# Antibody mutations against a methylated-DNA--[protein]-cysteine S-methyltransferase

The target is methylated-DNA--[protein]-cysteine S-methyltransferase from Candidatus Peribacteria, possibly one domain of it.

Target sequence: MHRKAILQWAAAHIEKADLSSALRSKALRELERYFSGSCSCRMDVPLPGTAFQRLVWRSLIRVPFGHTITYGELATRIGHPRAARAVGTALRKNPLPILVPCHRVVPASGGIGEYVGGTPRKRWLLQFERTGR

Starting antibody Fv, each chain numbered sequentially: VH: EVQLQQSGAELVKPGASVKLSCTASGFTLTSYEMHWVKQRPEQGLEWIGRIDPKIGGARYDPKFQGKATITADTSSNSAYLQVSSLTSEDTAVYYCARGIQTTLDMDYWGQGTSVTVSS VL: DIQMTQTTSSLSASLGDRVTISCRASQDVYGYLNWYQQKPDGTVKLLIYYASRLQSGVPSRFSGSGSGTDYSLTISNLEQEDVATYFCQQLYGVSFTFGGGTKLEIK

Co-folded model of the target and the binder:
Amino acid sequence: MHRKAILQWAAAHIEKADLSSALRSKALRELERYFSGSCSCRMDVPLPGTAFQRLVWRSLIRVPFGHTITYGELATRIGHPRAARAVGTALRKNPLPILVPCHRVVPASGGIGEYVGGTPRKRWLLQFERTGR
Amino acid sequence: EVQLQQSGAELVKPGASVKLSCTASGFTLTSYEMHWVKQRPEQGLEWIGRIDPKIGGARYDPKFQGKATITADTSSNSAYLQVSSLTSEDTAVYYCARGIQTTLDMDYWGQGTSVTVSS
Amino acid sequence: DIQMTQTTSSLSASLGDRVTISCRASQDVYGYLNWYQQKPDGTVKLLIYYASRLQSGVPSRFSGSGSGTDYSLTISNLEQEDVATYFCQQLYGVSFTFGGGTKLEIK
């Protein structure tokens, strides 16, 4: 099942992250809840990275389940409306896929765009959030 | 011109099912999502669920899981709501609404279909 | 499950008045909040999306504000056509719940 493989892939990122045991356990529980379809799956965890990367990731955490946002709109929300390319670069450095929902960021022109986990995983996640399957 | 035309009023008996339709014109159903909303007097608006007509999957408020079934037929540019095992609590006006695919905002609504469940 | 509360169920105002309708969420919805107008004939229209953005074709006397759990719809220069029930809706959760509505009448 694609779902189980995607869960295991995202869980591996949580296991590698520099998190306390308590935060890691909480992150894994939120990941499980995401695949049950019952939560927007938001968690306030310390995220390593540059100040700009953290700004992108914190704004992105607020984009809810089933929604998408363009690179440009995300750039506008963080106070850097001309920085859509830099936003894309920050998204490729996402340390916690799904919990930091970079799969929800799409091009204004339509289509899927790039994803840290590859296009097949992004397509699956977007479809899952729209339809539950 | 964007329009959502809903089927006519229904008088139905308890225990039966009803299937309501919502036909889109002025846009292609597969470019949007479709929502269904219930309104009982004094109870306000309740979101039932939504469907992505292109993919065919639907999501529901847990309160309506098993009670409501949302479907779409892209060839007729229509969405449907089936409500089963009708009781007096199902007496309501039912609205369909178009959803923006990215933000899910319900930007255009149908005129509503009145369903009355009486013995 | 995110509950939306509109504590004022009805209100009466005069033509030309400025009225404010309040909406409170049971948790932060991060601006994912819409306002709808339902006319007495049942017609429903989107007025405001993402807390403060005016929907195309809606008169500029309508405005939305707020953040966190507290949101407001303001109607300046009240007109007869504004007689309606106004609903807030959050779109942050997996279920898109509505407030109970505020019925506006012109005296």
């Amino acid at each position: 099942m694609h779902r189980k493989a995607i869960l295991q892939w995202a869980a591996a990122h949580i296991e590698k992250a520099d998190l306390s045991s308590a935060l890691r356990s909480k992150a894994l529980r939120e990941l499980e809840r995401y695949f049950s379809g019952s939560c927007s799956c938001r968690m306030d965890v310390p995220l390593p990275g540059t100040a700009f990367q953290r700004l992108v990731w914190r704004s992105l955490i607020r984009v809810p389940f089933g929604h998408t946002i363009t690179y440009g709109e995300l750039a506008t929300r963080i106070g850097h409306p001309r920085a859509a390319r830099a936003v894309g670069t920050a998204l490729r450095k996402n340390p916690l896929p799904i919990l930091v929902p970079c799969h929800r960021v799409v091009p204004a022109s339509g289509g899927i765009g790039e994803y840290v986990g590859g296009t097949p995983r992004k397509r699956w996640l977007l479809q899952f959030e729209r339809t539950g399957r | 011109e964007v329009q959502l035309q809903q089927s006519g009023a229904e008088l139905v008996k308890p225990g039966a099912s009803v299937k309501l339709s919502c036909t889109a014109s002025g846009f292609t159903l597969t470019s949007y999502e479709m929502h269904w909303v219930k309104q009982r007097p004094e109870q306000g608006l309740e979101w039932i669920g939504r469907i992505d007509p292109k993919i065919g999957g639907a999501r529901y408020d847990p309160k309506f899981q098993g009670k409501a079934t949302i479907t779409a037929d892209t060839s007729s540019n229509s969405a449907y709501l089936q409500v089963s095992s009708l009781t007096s609590e199902d007496t309501a006006v039912y609205y369909c609404a178009r959803g923006i695919q990215t933000t899910l905002d319900m930007d255009y609504w149908g005129q509503g279909t009145s369903v009355t469940v009486s013995s | 499950d995110i509950q939306m509360t509109q504590t004022t169920s009805s209100l009466s105002a005069s033509l030309g008045d400025r009225v404010t309708i309040s909406c409170r969420a049971s948790q932060d919805v991060y601006g994912y909040l819409n306002w709808y107008q339902q006319k007495p004939d049942g017609t429903v229209k989107l007025l405001i999306y993402y807390a403060s953005r005016l929907q195309s074709g809606v008169p500029s006397r309508f405005s939305g504000s707020g953040s966190g759990t507290d949101y407001s719809l303001t109607i300046s220069n009240l007109e007869q056509e504004d007689v309606a029930t106004y609903f807030c809706q959050q779109l942050y959760g997996v279920s898109f719940t509505f407030g109970g509505g505020t019925k506006l009448e012109i005296k």

Every structure here is computed, and every effect reflects how a prediction model rates the interface, with nothing measured.

## Step 1: heavy-chain G57→N and R59→L

This pair scores far below the starting design. In CDR-H2, R59 originally lies against the target's F65, R130 and T131 and hydrogen-bonds to its F128 backbone, which a leucine side chain cannot do. Asparagine also adds bulk where G57 grazes the target. The variant has no reliable pose, so the cause is uncertain.

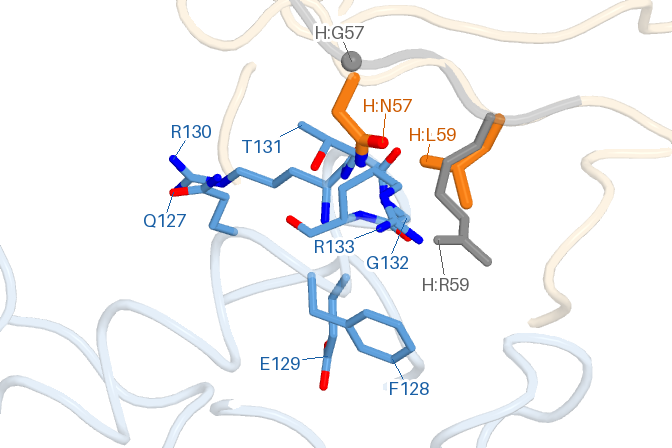
Heavy-chain G57→N and R59→L laid onto the earlier pose near target Q127–R133, with old side chains gray, new ones orange and target residues blue. Here and below, any dashes link polar atoms that lie close in one sampled model; the description keeps to bonds found in a majority of the models.

## Step 2: heavy-chain Q101→R and light-chain Y30→A

Together these score above the start and become the current lead. Q101 in CDR-H3 has no lasting contact, whereas R101 makes a backbone hydrogen bond to the target's R130, despite their like charges. In CDR-L1, A30 keeps the tyrosine's contact with target R62 but loses R42. Light-chain D28 gains a salt bridge to R62, perhaps because it has more room. Either mutation could supply the gain.

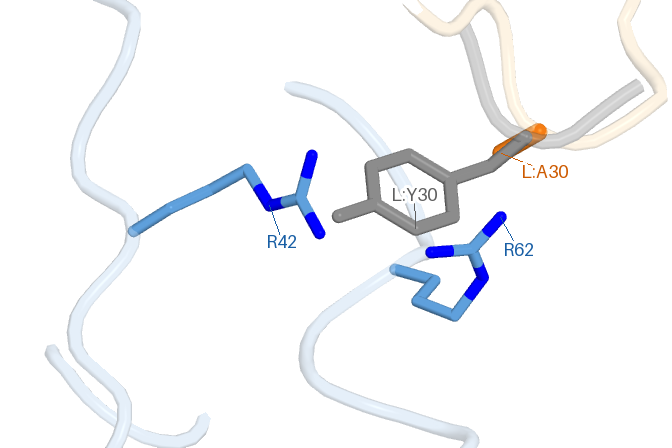
Light-chain Y30→A beside target R42 and R62.

## Step 3: light-chain D28→Y and Y50→W

The variant lands far below the current lead. It removes the charge pairing D28 with the target's R62 and replaces Y50, which rests against and hydrogen-bonds to target R77. Both losses are plausible causes, but the model cannot place this antibody with confidence.

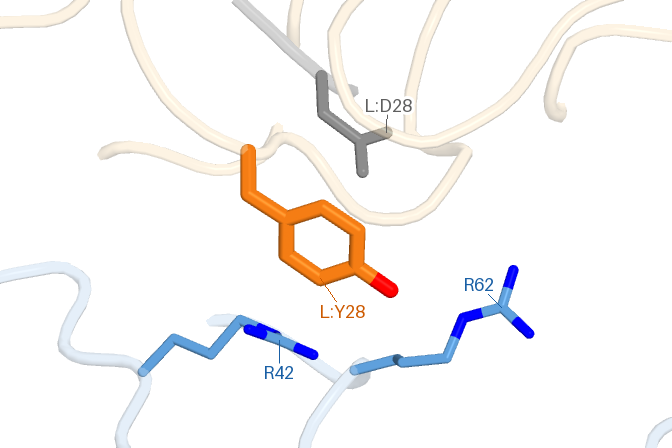
Light-chain D28→Y with target R42 and R62.

## Step 4: heavy-chain E33→D

E33→D scores above the current lead and replaces it. Both acids form a salt bridge from CDR-H1 to the target's R130. With aspartate, heavy-chain R50 also settles against R130, and R59 regains a hydrogen bond to the target's F128 backbone lost in step 2. The shorter acid may seat R130 better while keeping the charge pair.

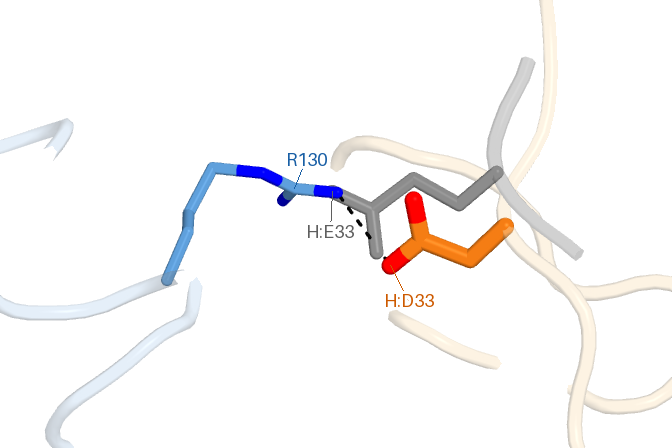
Heavy-chain E33→D next to target R130.

## Step 5: light-chain D28→I and R53→N

These mutations score below the current lead. D28 loses its salt bridge to the target's R62, which isoleucine only brushes. In CDR-L2, R53 loses its bridge to target E73, and asparagine finds no steady partner. Removing complementary charges probably explains the drop, though their shares cannot be separated.

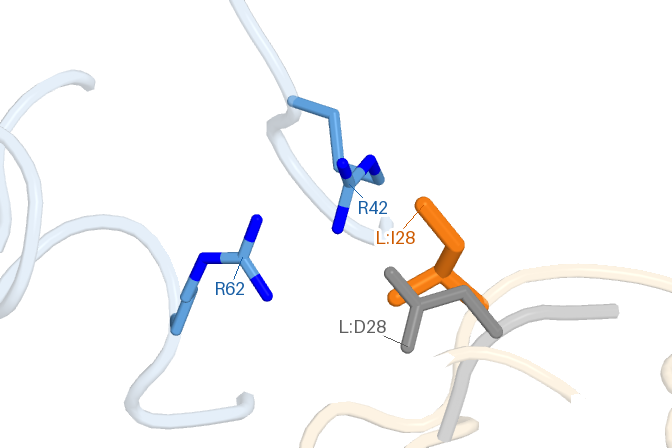
Light-chain D28→I near target R42 and R62.

## Step 6: light-chain L91→T, G93→S and V94→A

This CDR-L3 combination scores far below the current lead. Position 91 keeps its backbone hydrogen bond to the target's H67, position 93 still has no steady contact, and position 94 goes from skimming target G37 to resting on C39. Those contacts hardly explain the result. Heavy-chain R50 and R101 both lose hydrogen bonds with target R130, so the harm may be indirect.

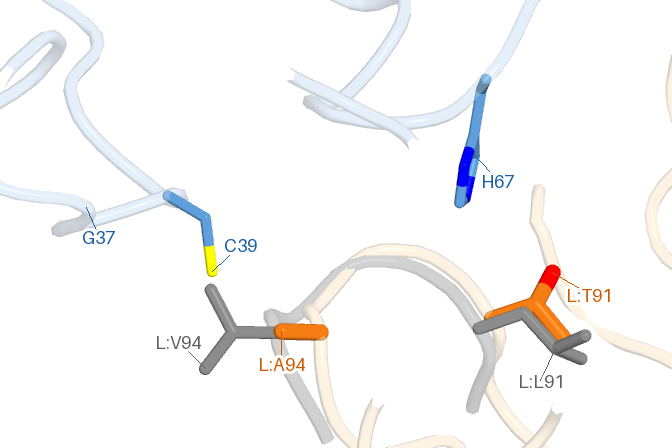
Light-chain L91→T and V94→A with target G37, C39 and H67.

## Step 7: heavy-chain T103→S, light-chain Y92→S and G93→S

The three serines score level with the current lead and are not kept. S103 preserves the backbone hydrogen bond to the target's H67. S92 gives up the tyrosine's hydrogen bond to target R42 and most of its contact with P64, while S93 just reaches target S40. Y92 may be dispensable, or new packing between light-chain V94 and target F65 may compensate.

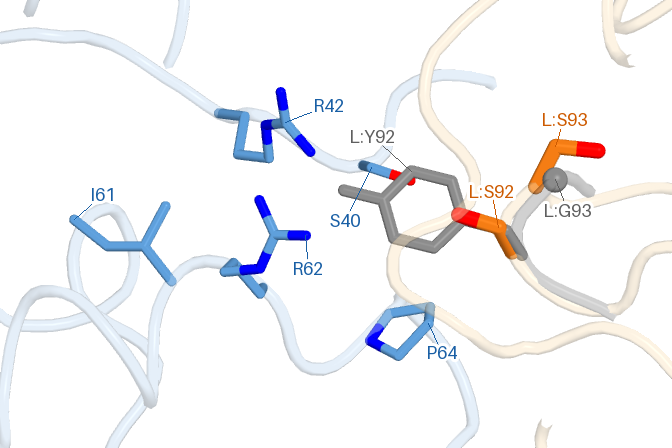
Light-chain Y92→S and G93→S near target S40, R42 and P64.

## Step 8: heavy-chain G57→L and light-chain Y50→F

The result falls below the current lead. F50 still lies against the target's R77 but lacks the hydroxyl for a hydrogen bond. L57 presses more closely on target T131 than glycine does, while heavy-chain R50, I55 and R59 each lose a contact. The missing hydroxyl, a displaced CDR-H2 or both could be responsible.

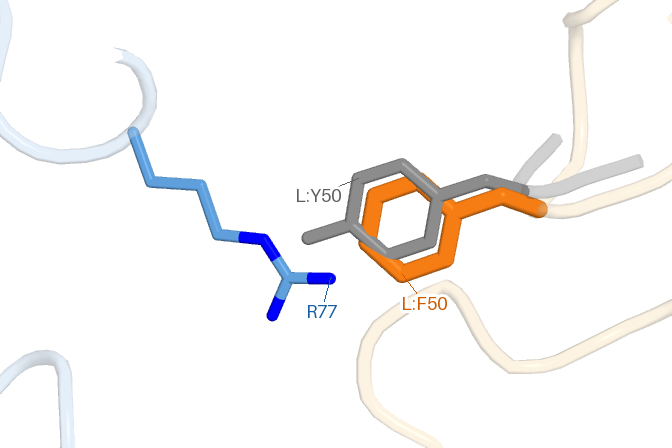
Light-chain Y50→F beside target R77.

## Step 9: heavy-chain T103→S and L104→F, light-chain V94→A

This set scores above the current lead and is carried forward. In CDR-H3, L104 contacts the target's H67, while F104 covers both G66 and H67. A flat ring could suit the backbone exposed at a glycine. S103 loses the hydrogen bond to H67, and light-chain position 94 trades a slight touch on target G37 for one on C39. F104 is a tempting explanation, but it is never tested alone.

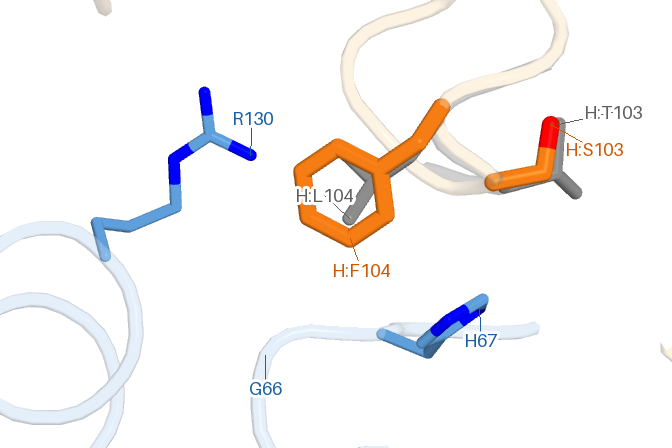
Heavy-chain L104→F and T103→S with target G66, H67 and R130.

## Step 10: heavy-chain D52→W and S103→Y, light-chain A94→E

These three put the design far below the current lead. W52 still lies against the target's R130 but cannot reproduce the aspartate's salt bridge. Y103 adds bulk for only glancing contact with target H67 and T68, and E94 moves against target C39 without gaining a charge partner. The lost bridge is a likely contributor.

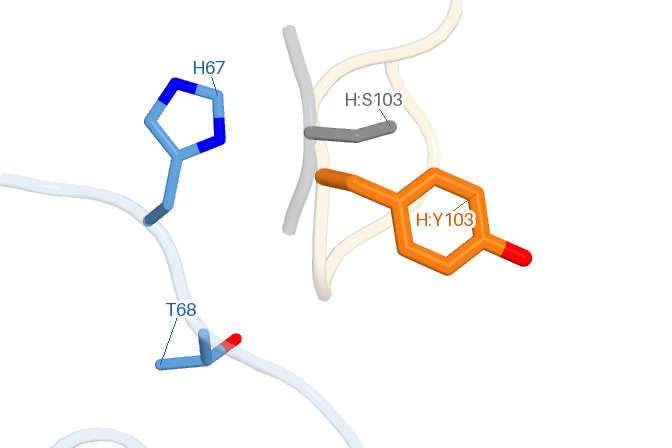
Heavy-chain S103→Y near target H67 and T68.

## Step 11: light-chain L91→N

L91→N scores about even with the current lead, which stays. Both residues hydrogen-bond to the target's H67 through the backbone, which probably explains why a polar side chain can stand in for a greasy one.

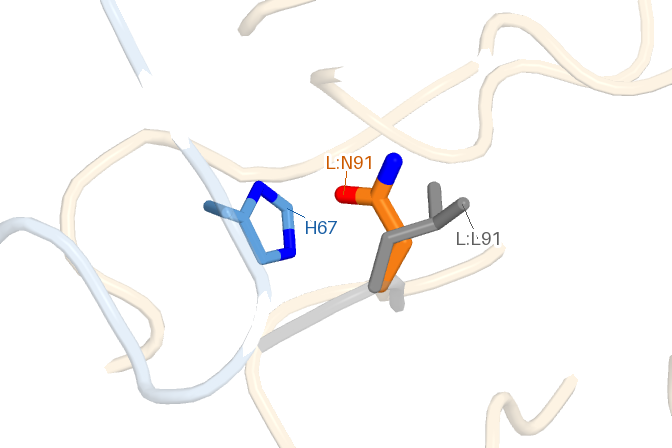
Light-chain L91→N beside target H67.

## Step 12: light-chain Y50→R

Arginine here scores below the current lead. Tyrosine's packing and hydrogen bond with the target's R77 disappear, leaving two positive charges close together. Lost contact and repulsion could both contribute.

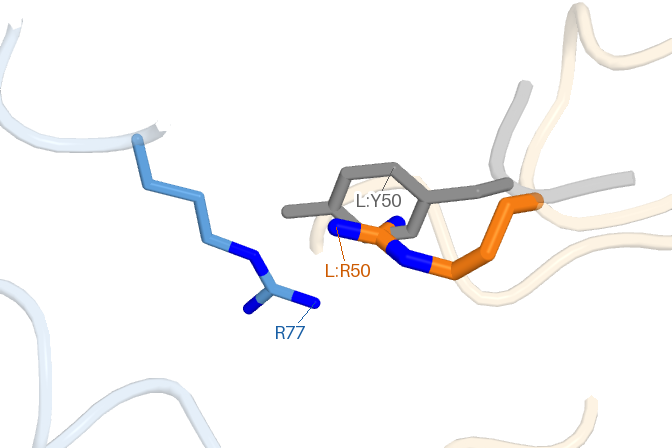
Light-chain Y50→R next to target R77.

## Step 13: heavy-chain R101→W

The tryptophan variant comes in below the current lead. It keeps the backbone hydrogen bond to the target's R130, removes a like charge and adds packing, all of which looks favorable. However, heavy-chain I55 loses contact with R130. The ring may disturb that arginine's fit, but the contacts give no firm explanation.

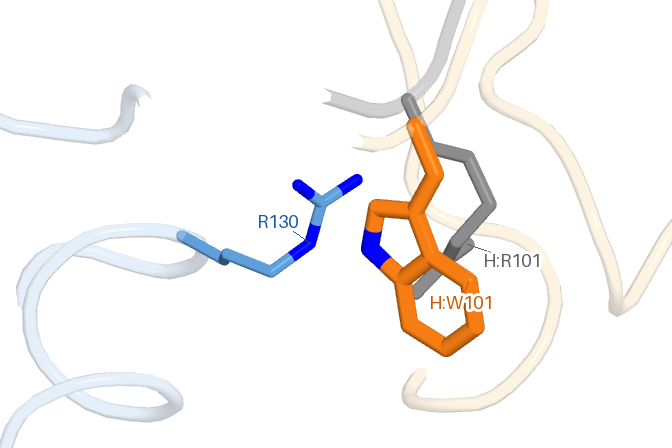
Heavy-chain R101→W with target R130.

## Step 14: light-chain A30→D, Y50→V and R53→K

The combined score is far below the current lead's. D30 adds a salt bridge to the existing contact with the target's R62, but V50 loses hold of target R77 and K53 loses the bridge to target E73. The CDR-L2 losses probably outweigh any benefit. Lysine keeps the charge, yet may lack arginine's reach or geometry.

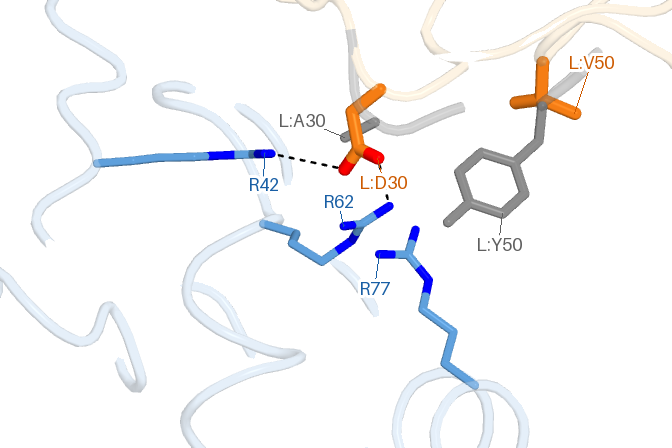
Light-chain A30→D and Y50→V with target R42, R62 and R77.

## Step 15: heavy-chain D33→Q

This mutation alone scores far below the current lead. Neutral glutamine only grazes the target's R130, and the salt bridges from both position 33 and heavy-chain D52 vanish. Since glutamate and aspartate each make the bridge, negative charge here appears to hold R130 in place.

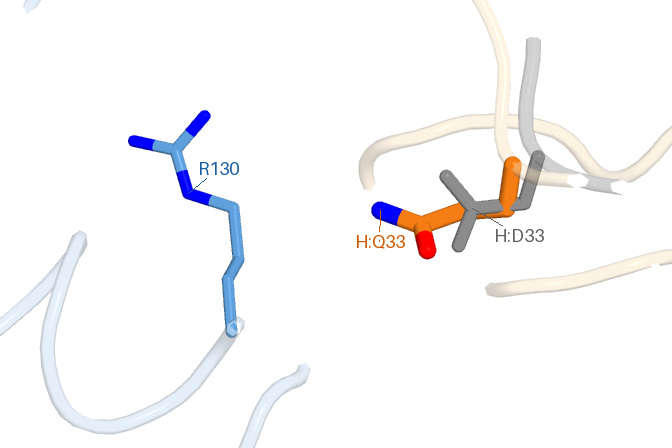
Heavy-chain D33→Q beside target R130.

## Step 16: light-chain R53→L

With leucine, the design drops below the current lead. The salt bridge to the target's E73 goes, and no contact replaces it. Asparagine and lysine also miss that partner, supporting a preference for arginine.

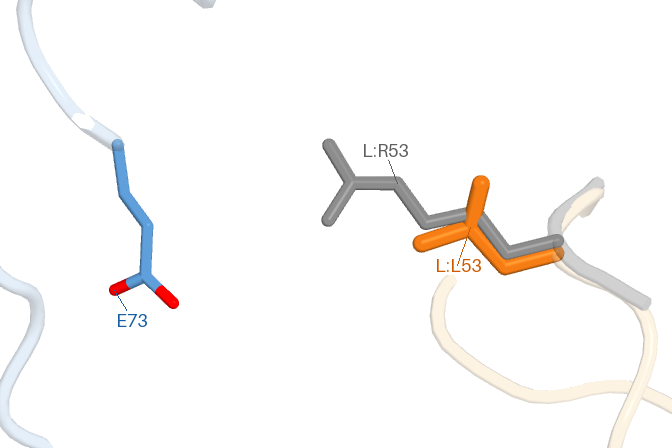
Light-chain R53→L near target E73.

## Step 17: light-chain Y50→T

Y50→T scores below the current lead. Threonine has a hydroxyl, but seems too short to use it, and both the packing and the hydrogen bond with the target's R77 are lost. Taken with the phenylalanine variant, this suggests that ring and hydroxyl work together.

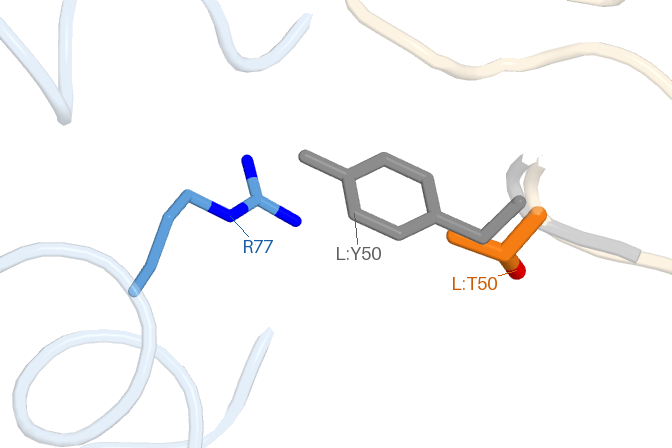
Light-chain Y50→T with target R77.

## The resulting design

The best design comes from step 9 and scores far above the start, with a confidently predicted interface. It carries heavy-chain E33→D, Q101→R, T103→S and L104→F, plus light-chain Y30→A and V94→A.

Final sequence: VH: EVQLQQSGAELVKPGASVKLSCTASGFTLTSYDMHWVKQRPEQGLEWIGRIDPKIGGARYDPKFQGKATITADTSSNSAYLQVSSLTSEDTAVYYCARGIRTSFDMDYWGQGTSVTVSS VL: DIQMTQTTSSLSASLGDRVTISCRASQDVAGYLNWYQQKPDGTVKLLIYYASRLQSGVPSRFSGSGSGTDYSLTISNLEQEDVATYFCQQLYGASFTFGGGTKLEIK

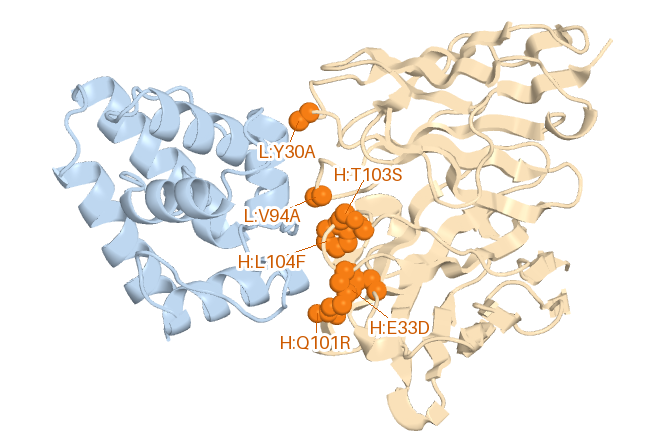
The whole final complex, with the target pale blue, the antibody pale orange and side chains that differ from the start as orange spheres.

## What the predictions favor

The target's R130 favors acidic partners: aspartate at heavy-chain 33, probably supported by D52. Nearby, heavy-chain 101 does better as arginine than tryptophan, despite the like charge.

On the target's E73–R77 helix, the predictions favor light-chain Y50 against R77 and R53 paired with E73. Light-chain D28 bridges to target R42 and R62, though its value is never isolated.

The target's P64–T68 loop takes aromatic packing from heavy-chain F104 and light-chain Y32, plus backbone hydrogen bonds from heavy-chain T102 and light-chain position 91, where leucine and asparagine serve about equally.

For predicted binding, avoid neutralizing heavy-chain D33 or replacing light-chain Y50 or R53. Be wary, too, of enlarging heavy-chain G57, although that evidence comes only from combined mutations.